Side-chain swaps in a minibinder against a hemerythrin-like protein

The target is a hemerythrin-like domain-containing protein from Pseudomonadota.

Target sequence: MAMNKSHAPAAQKGVLGMLIDDHREAQRLFKEFKSAKDPARQEEIVRHACTALTAHTKIEEEHFYPFLRDADADAFGSLLDEATVEHASAKDLIAQLEAMKPADDLYEAHFTVLGEYTNHHIKEEEDELFPKVIDKAIDLRGLEKPMEDTRREAMSAKASA

Starting binder sequence: MSEEERRERYREIVRKQFRVVTEALGSRKPDPDGEFERLLDEYLDVLRDEGDGEEALRAQRRLIEAMLRRLQ

The two are predicted to dock like this:
């Protein structure tokens, strides 16, 4: 079930809202790709999604996931391990897509796979992980600035390269 | 959770990813050579023995490539 960030308590709202905004942007790009016929537009969408997902996985792996594991490894460890496996699949597809062009034979198939993997990952986080963070009353406010800073750096690094 | 239970959970995660893709693309080709399942076992062995580092990433790349070959 998709999370509505307006209903999250104040202690979690900033961080979970940031992550849900990332999820909705990724989902928008995957949907937009399905109707894109122009190769230049296809490549623009793919590169945008790859950049955004790279930044998103980085803030989760560097800040969000370690914080949760440190807070309650018994409650979160299994879900975070599964998320890490799912991140590895996405990173590999991102790396392949970044080396490809729309004319490559399986370009569309690679991006479709990335989209399906990402949607599944989003569902697991929004249906299982985020509600548990709220239920356990984990205070995420200290992560807001570090995650915003890391996200911005990751987005800028991709744009400059 | 036991190592055997963790292995079976990871196996189901990867199988689910494969099903999600094949259903979305309208292809449900079987795995007649056993290539996907063999590569999945290899990936799970790497995770058990070495963790989620570079070797696990390479094993997963082979698994994704095998999946993509089955979609056409």

Every structure and outcome here is a computed prediction, not a measurement.

1. We begin with I64H, on the binder's third helix, and predicted binding is much stronger. Isoleucine rests against target D92, L93 and Y117. Histidine keeps those neighbors, reaches S89 and hydrogen-bonds to D92 and Y117, so this spot seems to suit a side chain that both fills space and pairs with polar groups. H64 enters the parent sequence, the design we build on.

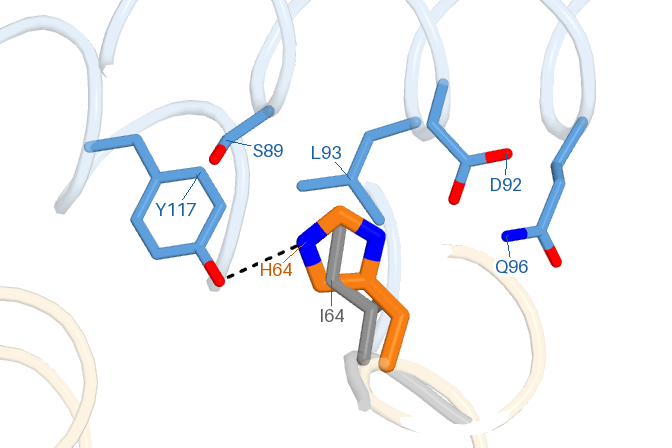
Binder swap I64H, with the old side chain gray, the new one orange, and target S89, D92, L93, Q96 and Y117 blue. These views use one predicted model apiece and draw its polar contacts as dashes; the description keeps to bonds found in a majority of the models.

2. K16R, on the first helix, underperforms badly in silico. Lysine forms salt bridges with target E82 and E124, while arginine keeps only the one to E82. Both touch target H120. Losing a charged partner without a replacement may be the cost, and we keep lysine.

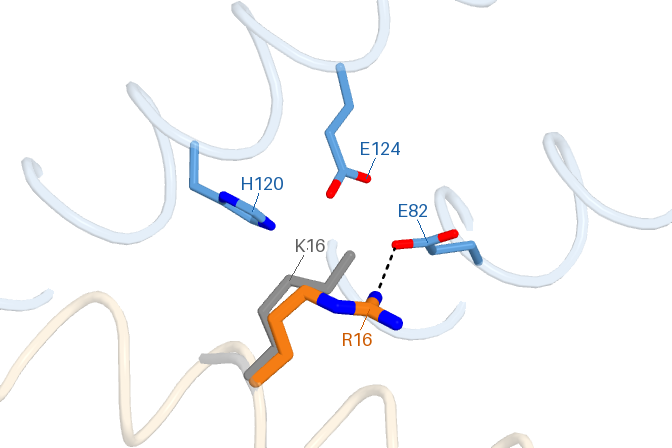
K16R beside target E82, H120 and E124.

3. With V21A, L25F and Q72F together, predicted affinity decreases sharply. F25 spreads across target A109, T112 and V113, and F72 adds A109 to its contact with L106. But target Y117 loses both its contact with binder position 21 and its hydrogen bond to H64, which may outweigh the added hydrophobic surface.

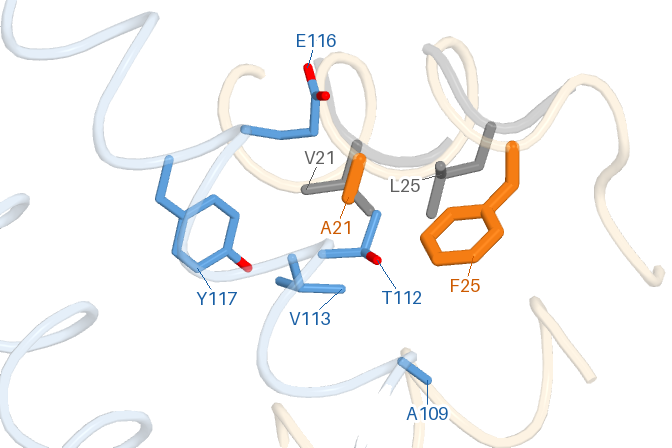
V21A and L25F with target A109, T112, V113, E116 and Y117.

4. The combination Q17F, Q60F and R61L is predicted to be very harmful. In the parent sequence, Q17 hydrogen-bonds to target S89, Q60 touches D92, and R61 forms a salt bridge with D92. Hydrophobic replacements cannot make those polar bonds, but this design cannot be placed reliably on the target, so its contacts are unknown.

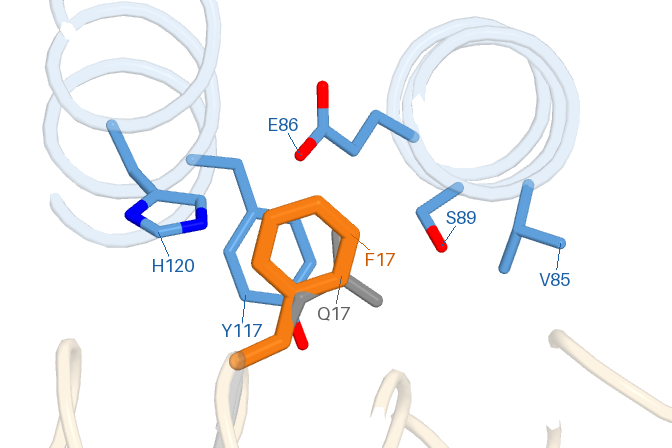
Q17F with target V85, E86, S89, Y117 and H120.

5. Pairing K16R with V21A makes predicted binding much weaker. The swaps alter the lysine that bridges target E82 and E124 and the valine lying against V113 and Y117. The binder's position is again uncertain, so we cannot trace the loss to a contact.

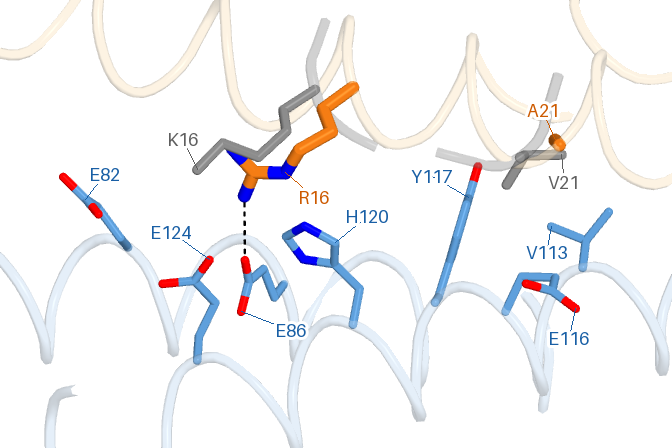
K16R and V21A with target residues including E82, V113, Y117 and E124.

6. R9Y with R61K is expected to reduce affinity greatly. Tyrosine hydrogen-bonds to the backbone of target S78 but gives up arginine's salt bridge to D81. K61, though still positive, loses the salt bridge to target D92 and the contact with Q96. Poorer pairing with these acids is a plausible cause.

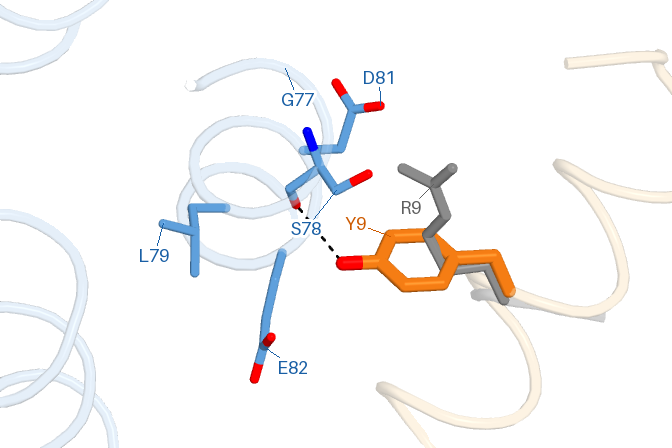
R9Y near target G77, S78, L79, D81 and E82.

7. The design carrying I13A, V20I and L68F outperforms the parent sequence in silico. A13 still meets target E82 and V85, and I20 still meets H120. Phenylalanine keeps leucine's contacts with target A109 and H110 and extends to L93 and V113. Fuller coverage of this hydrophobic patch may help, although no swap is tested alone. All three carry forward.

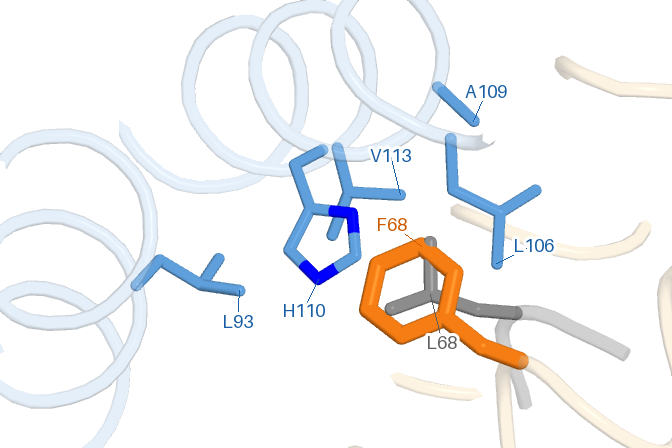
L68F among target L93, L106, A109, H110 and V113.

8. Next come A24R and L57F, and predicted affinity decreases steeply. R24 turns a simple contact with target E116 into a salt bridge, while F57 stays against target D92 but leaves K91. The contacts do not readily explain so large a loss, but an added salt bridge evidently guarantees nothing.

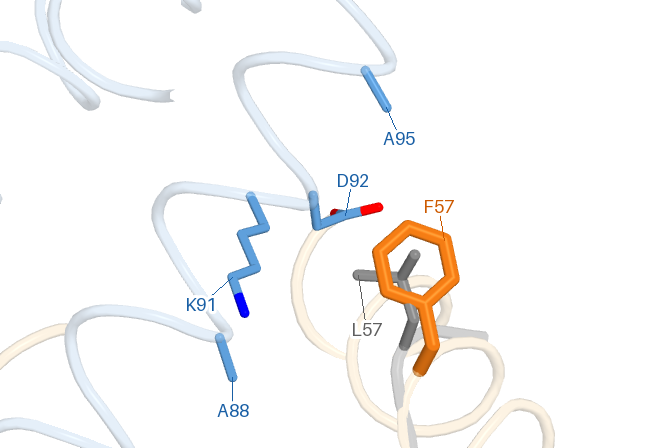
L57F with target A88, K91, D92 and A95.

9. A13V with K16R is predicted to be harmless, with no clear gain. Valine touches target E82 and V85, as alanine does. R16 trades the salt bridges to target E82 and E124 for one to E86 and a hydrogen bond to H120, while binder R9 picks up E82. These replacements may explain why arginine is tolerated this time. The parent sequence stays.

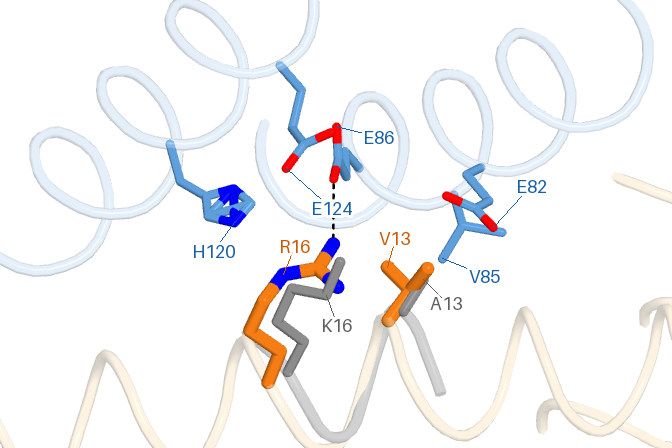
K16R and A13V with target E82, V85, E86, H120 and E124.

10. Predicted binding is far weaker with I20L and R61K. Position 20 touches target H120 either way, but K61 again loses the D92 salt bridge and the Q96 contact, and binder Q60 leaves target A88. Arginine's reach and broad charged tip may matter here, though lysine is never tested alone.

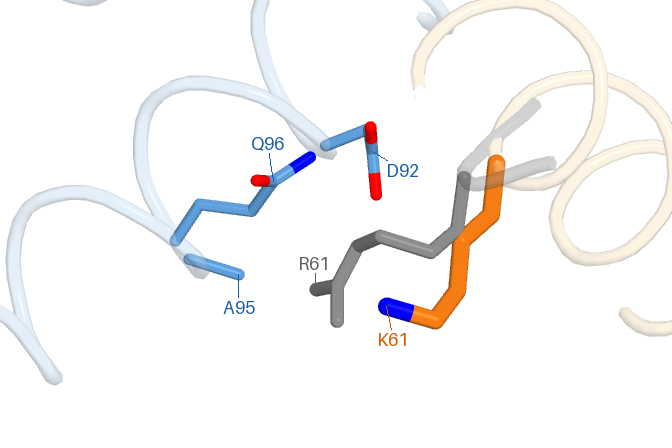
R61K facing target D92, A95 and Q96.

11. Q17Y plus Q72N underperforms by a wide margin in silico. Q17 lies against target E86 and Y117 and hydrogen-bonds to S89, while Q72 touches L106. No dependable arrangement emerges for the new complex. The parallel with the Q17F design suggests, without proving, that an aromatic ring is too bulky at 17.

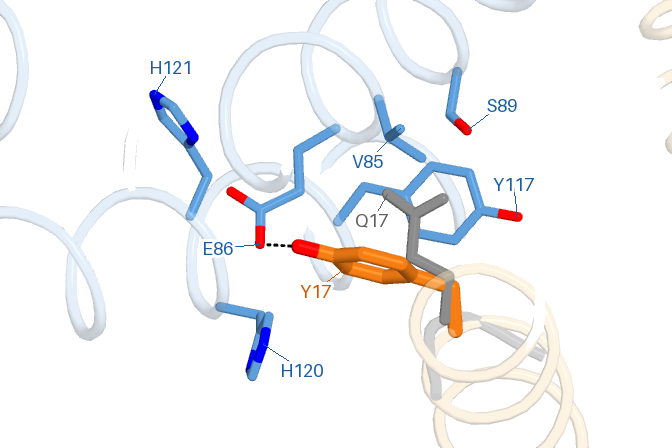
Q17Y among target V85, E86, S89, Y117, H120 and H121.

12. The loop swaps D52G and Q72R are predicted to be strongly harmful. Glycine removes a negative charge near target E61, which ought to ease repulsion. Yet R72 only grazes target L106, where glutamine sits snugly, and binder L57 loses target D92. Looser packing or a more flexible loop could outweigh that relief.

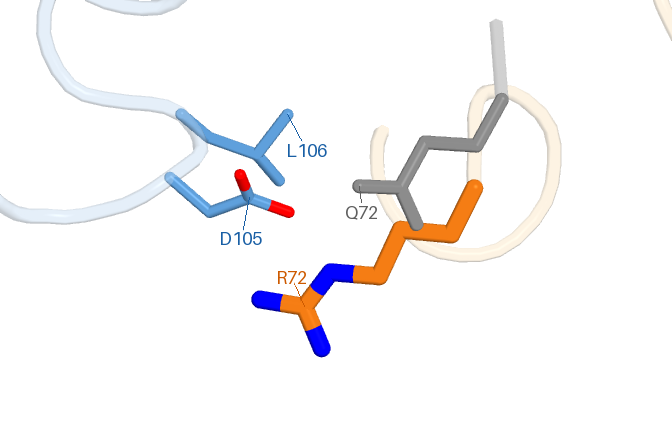
Q72R next to target D105 and L106.

13. With L57Q and F68W, predicted affinity decreases markedly. Q57 loses leucine's hold on target K91 and D92. Tryptophan hydrogen-bonds to target Q96 and H110 but no longer touches L93, and binder H64 stops packing against Y117. The new bonds apparently do not repay the lost packing.

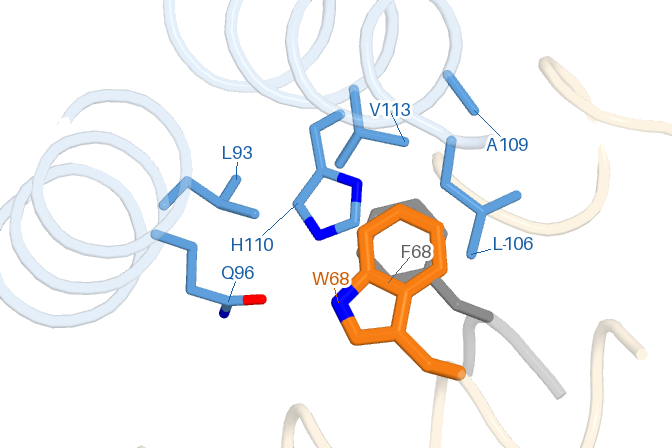
F68W with target L93, Q96, L106, A109, H110 and V113.

14. R6W and Q60N together are expected to reduce affinity substantially. Tryptophan forfeits the salt bridge to target D81 and finds no lasting partner. The shorter N60 keeps a hydrogen bond to target S89 but loses packing there and at A88. Binder L57 and H64 also separate from D92, so the loss may involve both target aspartates.

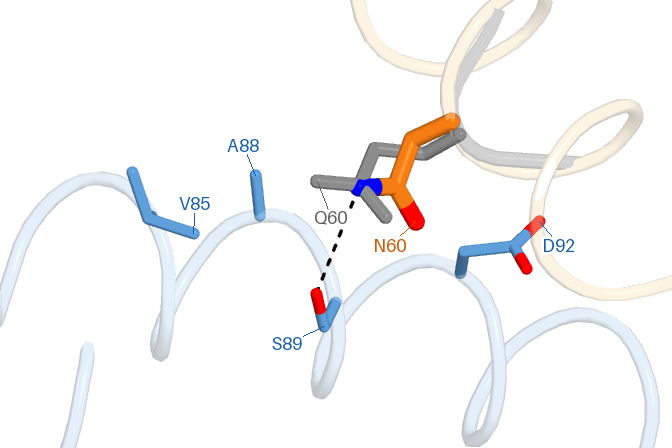
Q60N beside target V85, A88, S89 and D92.

15. Combining R6M, R9K and R61S gives weaker predicted binding. M6 cannot form a salt bridge with target D81, but K9 now does, perhaps cushioning the loss. S61 hydrogen-bonds to target Q96 without replacing the salt bridge to D92, and binder Q60 loses its packing against A88 and S89.

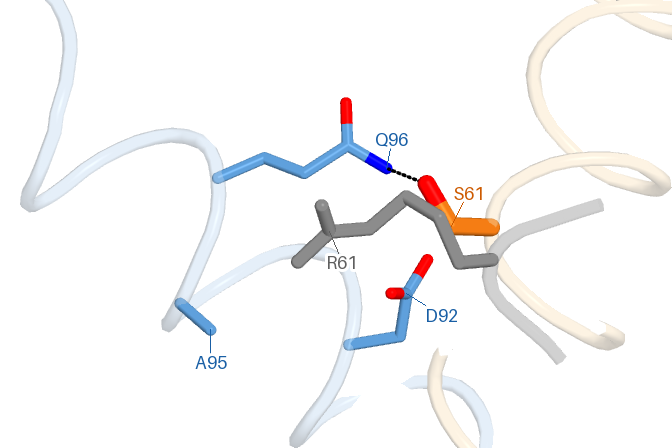
R61S near target D92, A95 and Q96.

16. For M1V with V14A, predicted affinity increases. V1 drops methionine's contact with target S78, and position 14 only brushes V85 before and after. Elsewhere, binder R9, Y10 and I20 gain contacts with target D81, T84 and Y117 respectively, while Q17 loses its hydrogen bond to S89. The first helix may settle differently, since the swapped residues' own contacts do not explain the gain. We keep both swaps.

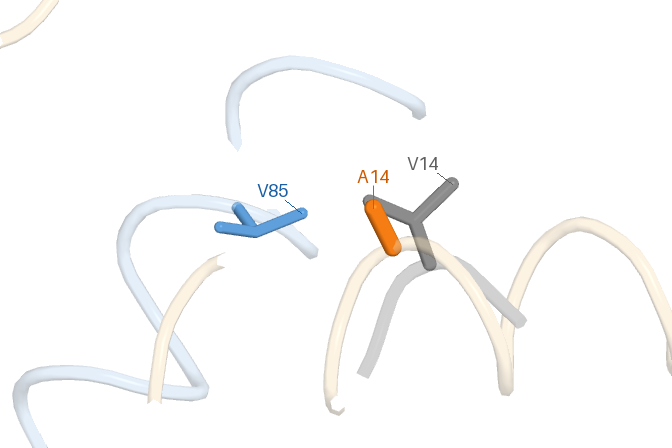
V14A with target V85.

17. Q17L with V21A is predicted to be helpful. Leucine retains target E86 and Y117 but leaves S89, and alanine still reaches V113 and Y117. Binder H64 moves a hydrogen bond from Y117 to S89, Q60 loses its own bond to S89, and M67 gains target V113. V21A also appears in designs that underperform, so its effect may depend on its neighbors. Both swaps join the parent sequence.

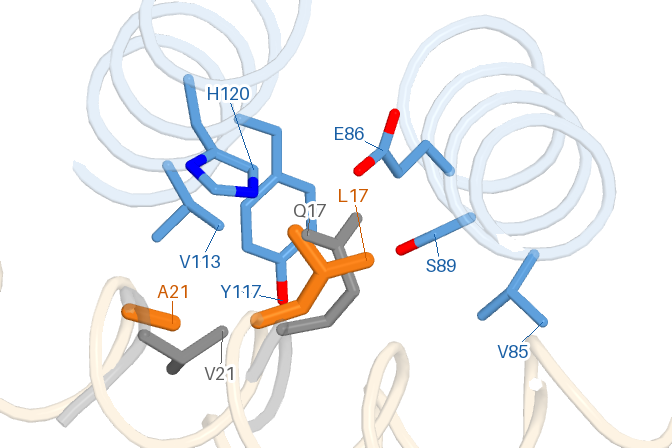
Q17L and V21A with target V85, E86, S89, V113, Y117 and H120.

18. L25A with L71N underperforms heavily in silico. L25 covers target A109 and V113, and L71 skims L106 and A109, whereas neither replacement keeps a stable contact. Uncovering this hydrophobic patch is a likely cause, and both leucines stay.

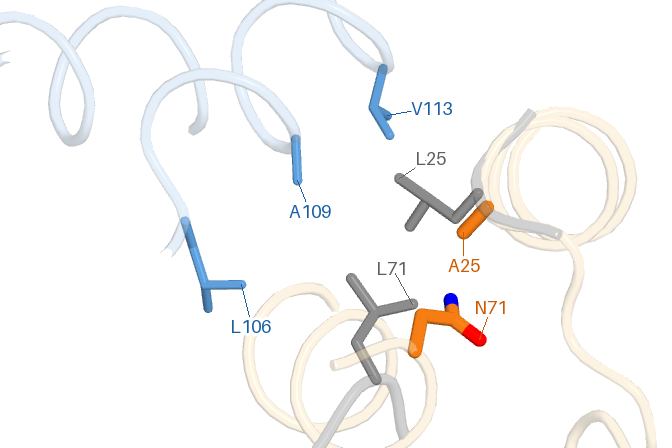
L25A and L71N with target L106, A109 and V113.

The best overall is design 17, which carries M1V, I13A, V14A, Q17L, V20I, V21A, I64H and L68F. Its interface is modelled with confidence, and its predicted binding is much stronger than that of the starting binder.

Final binder sequence: VSEEERRERYREAARKLFRIATEALGSRKPDPDGEFERLLDEYLDVLRDEGDGEEALRAQRRLHEAMFRRLQ

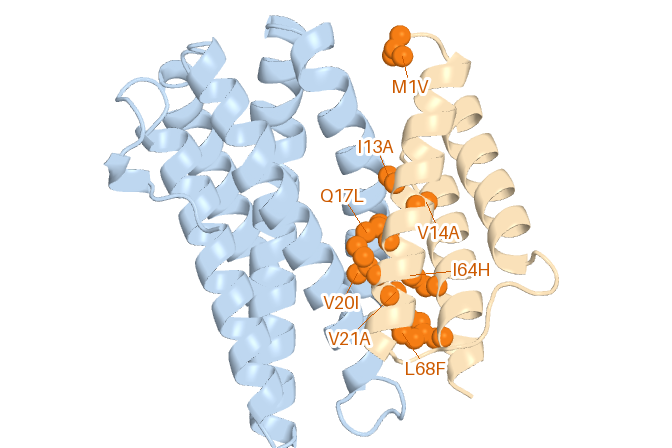
The final complex, with the target pale blue, the binder pale orange, and side chains that differ from the start as orange spheres.

So what does this target want? The predictions favor an interface carried by the binder's first and third helices. The clearest evidence is for histidine at 64, which packs and hydrogen-bonds around target S89, D92 and L93. They also favor positive side chains facing the target's acids: arginine at 6 and 9 for D81, arginine at 61 for D92, and lysine as the safer choice at 16, although its salt bridges are absent from the final model.

Over the target's hydrophobic patch of L93, A109 and V113, the predictions favor phenylalanine at 68 and leucine at 25. Near target Y117, they favor leucine at 17 paired with alanine at 21, and beside D92, leucine at 57 and glutamine at 60. They argue against aromatic rings at 17, tryptophan at 68, replacing R61, and trimming away hydrophobic contacts. Most of these preferences come from grouped swaps, so they are firmer for the combinations than for any single residue.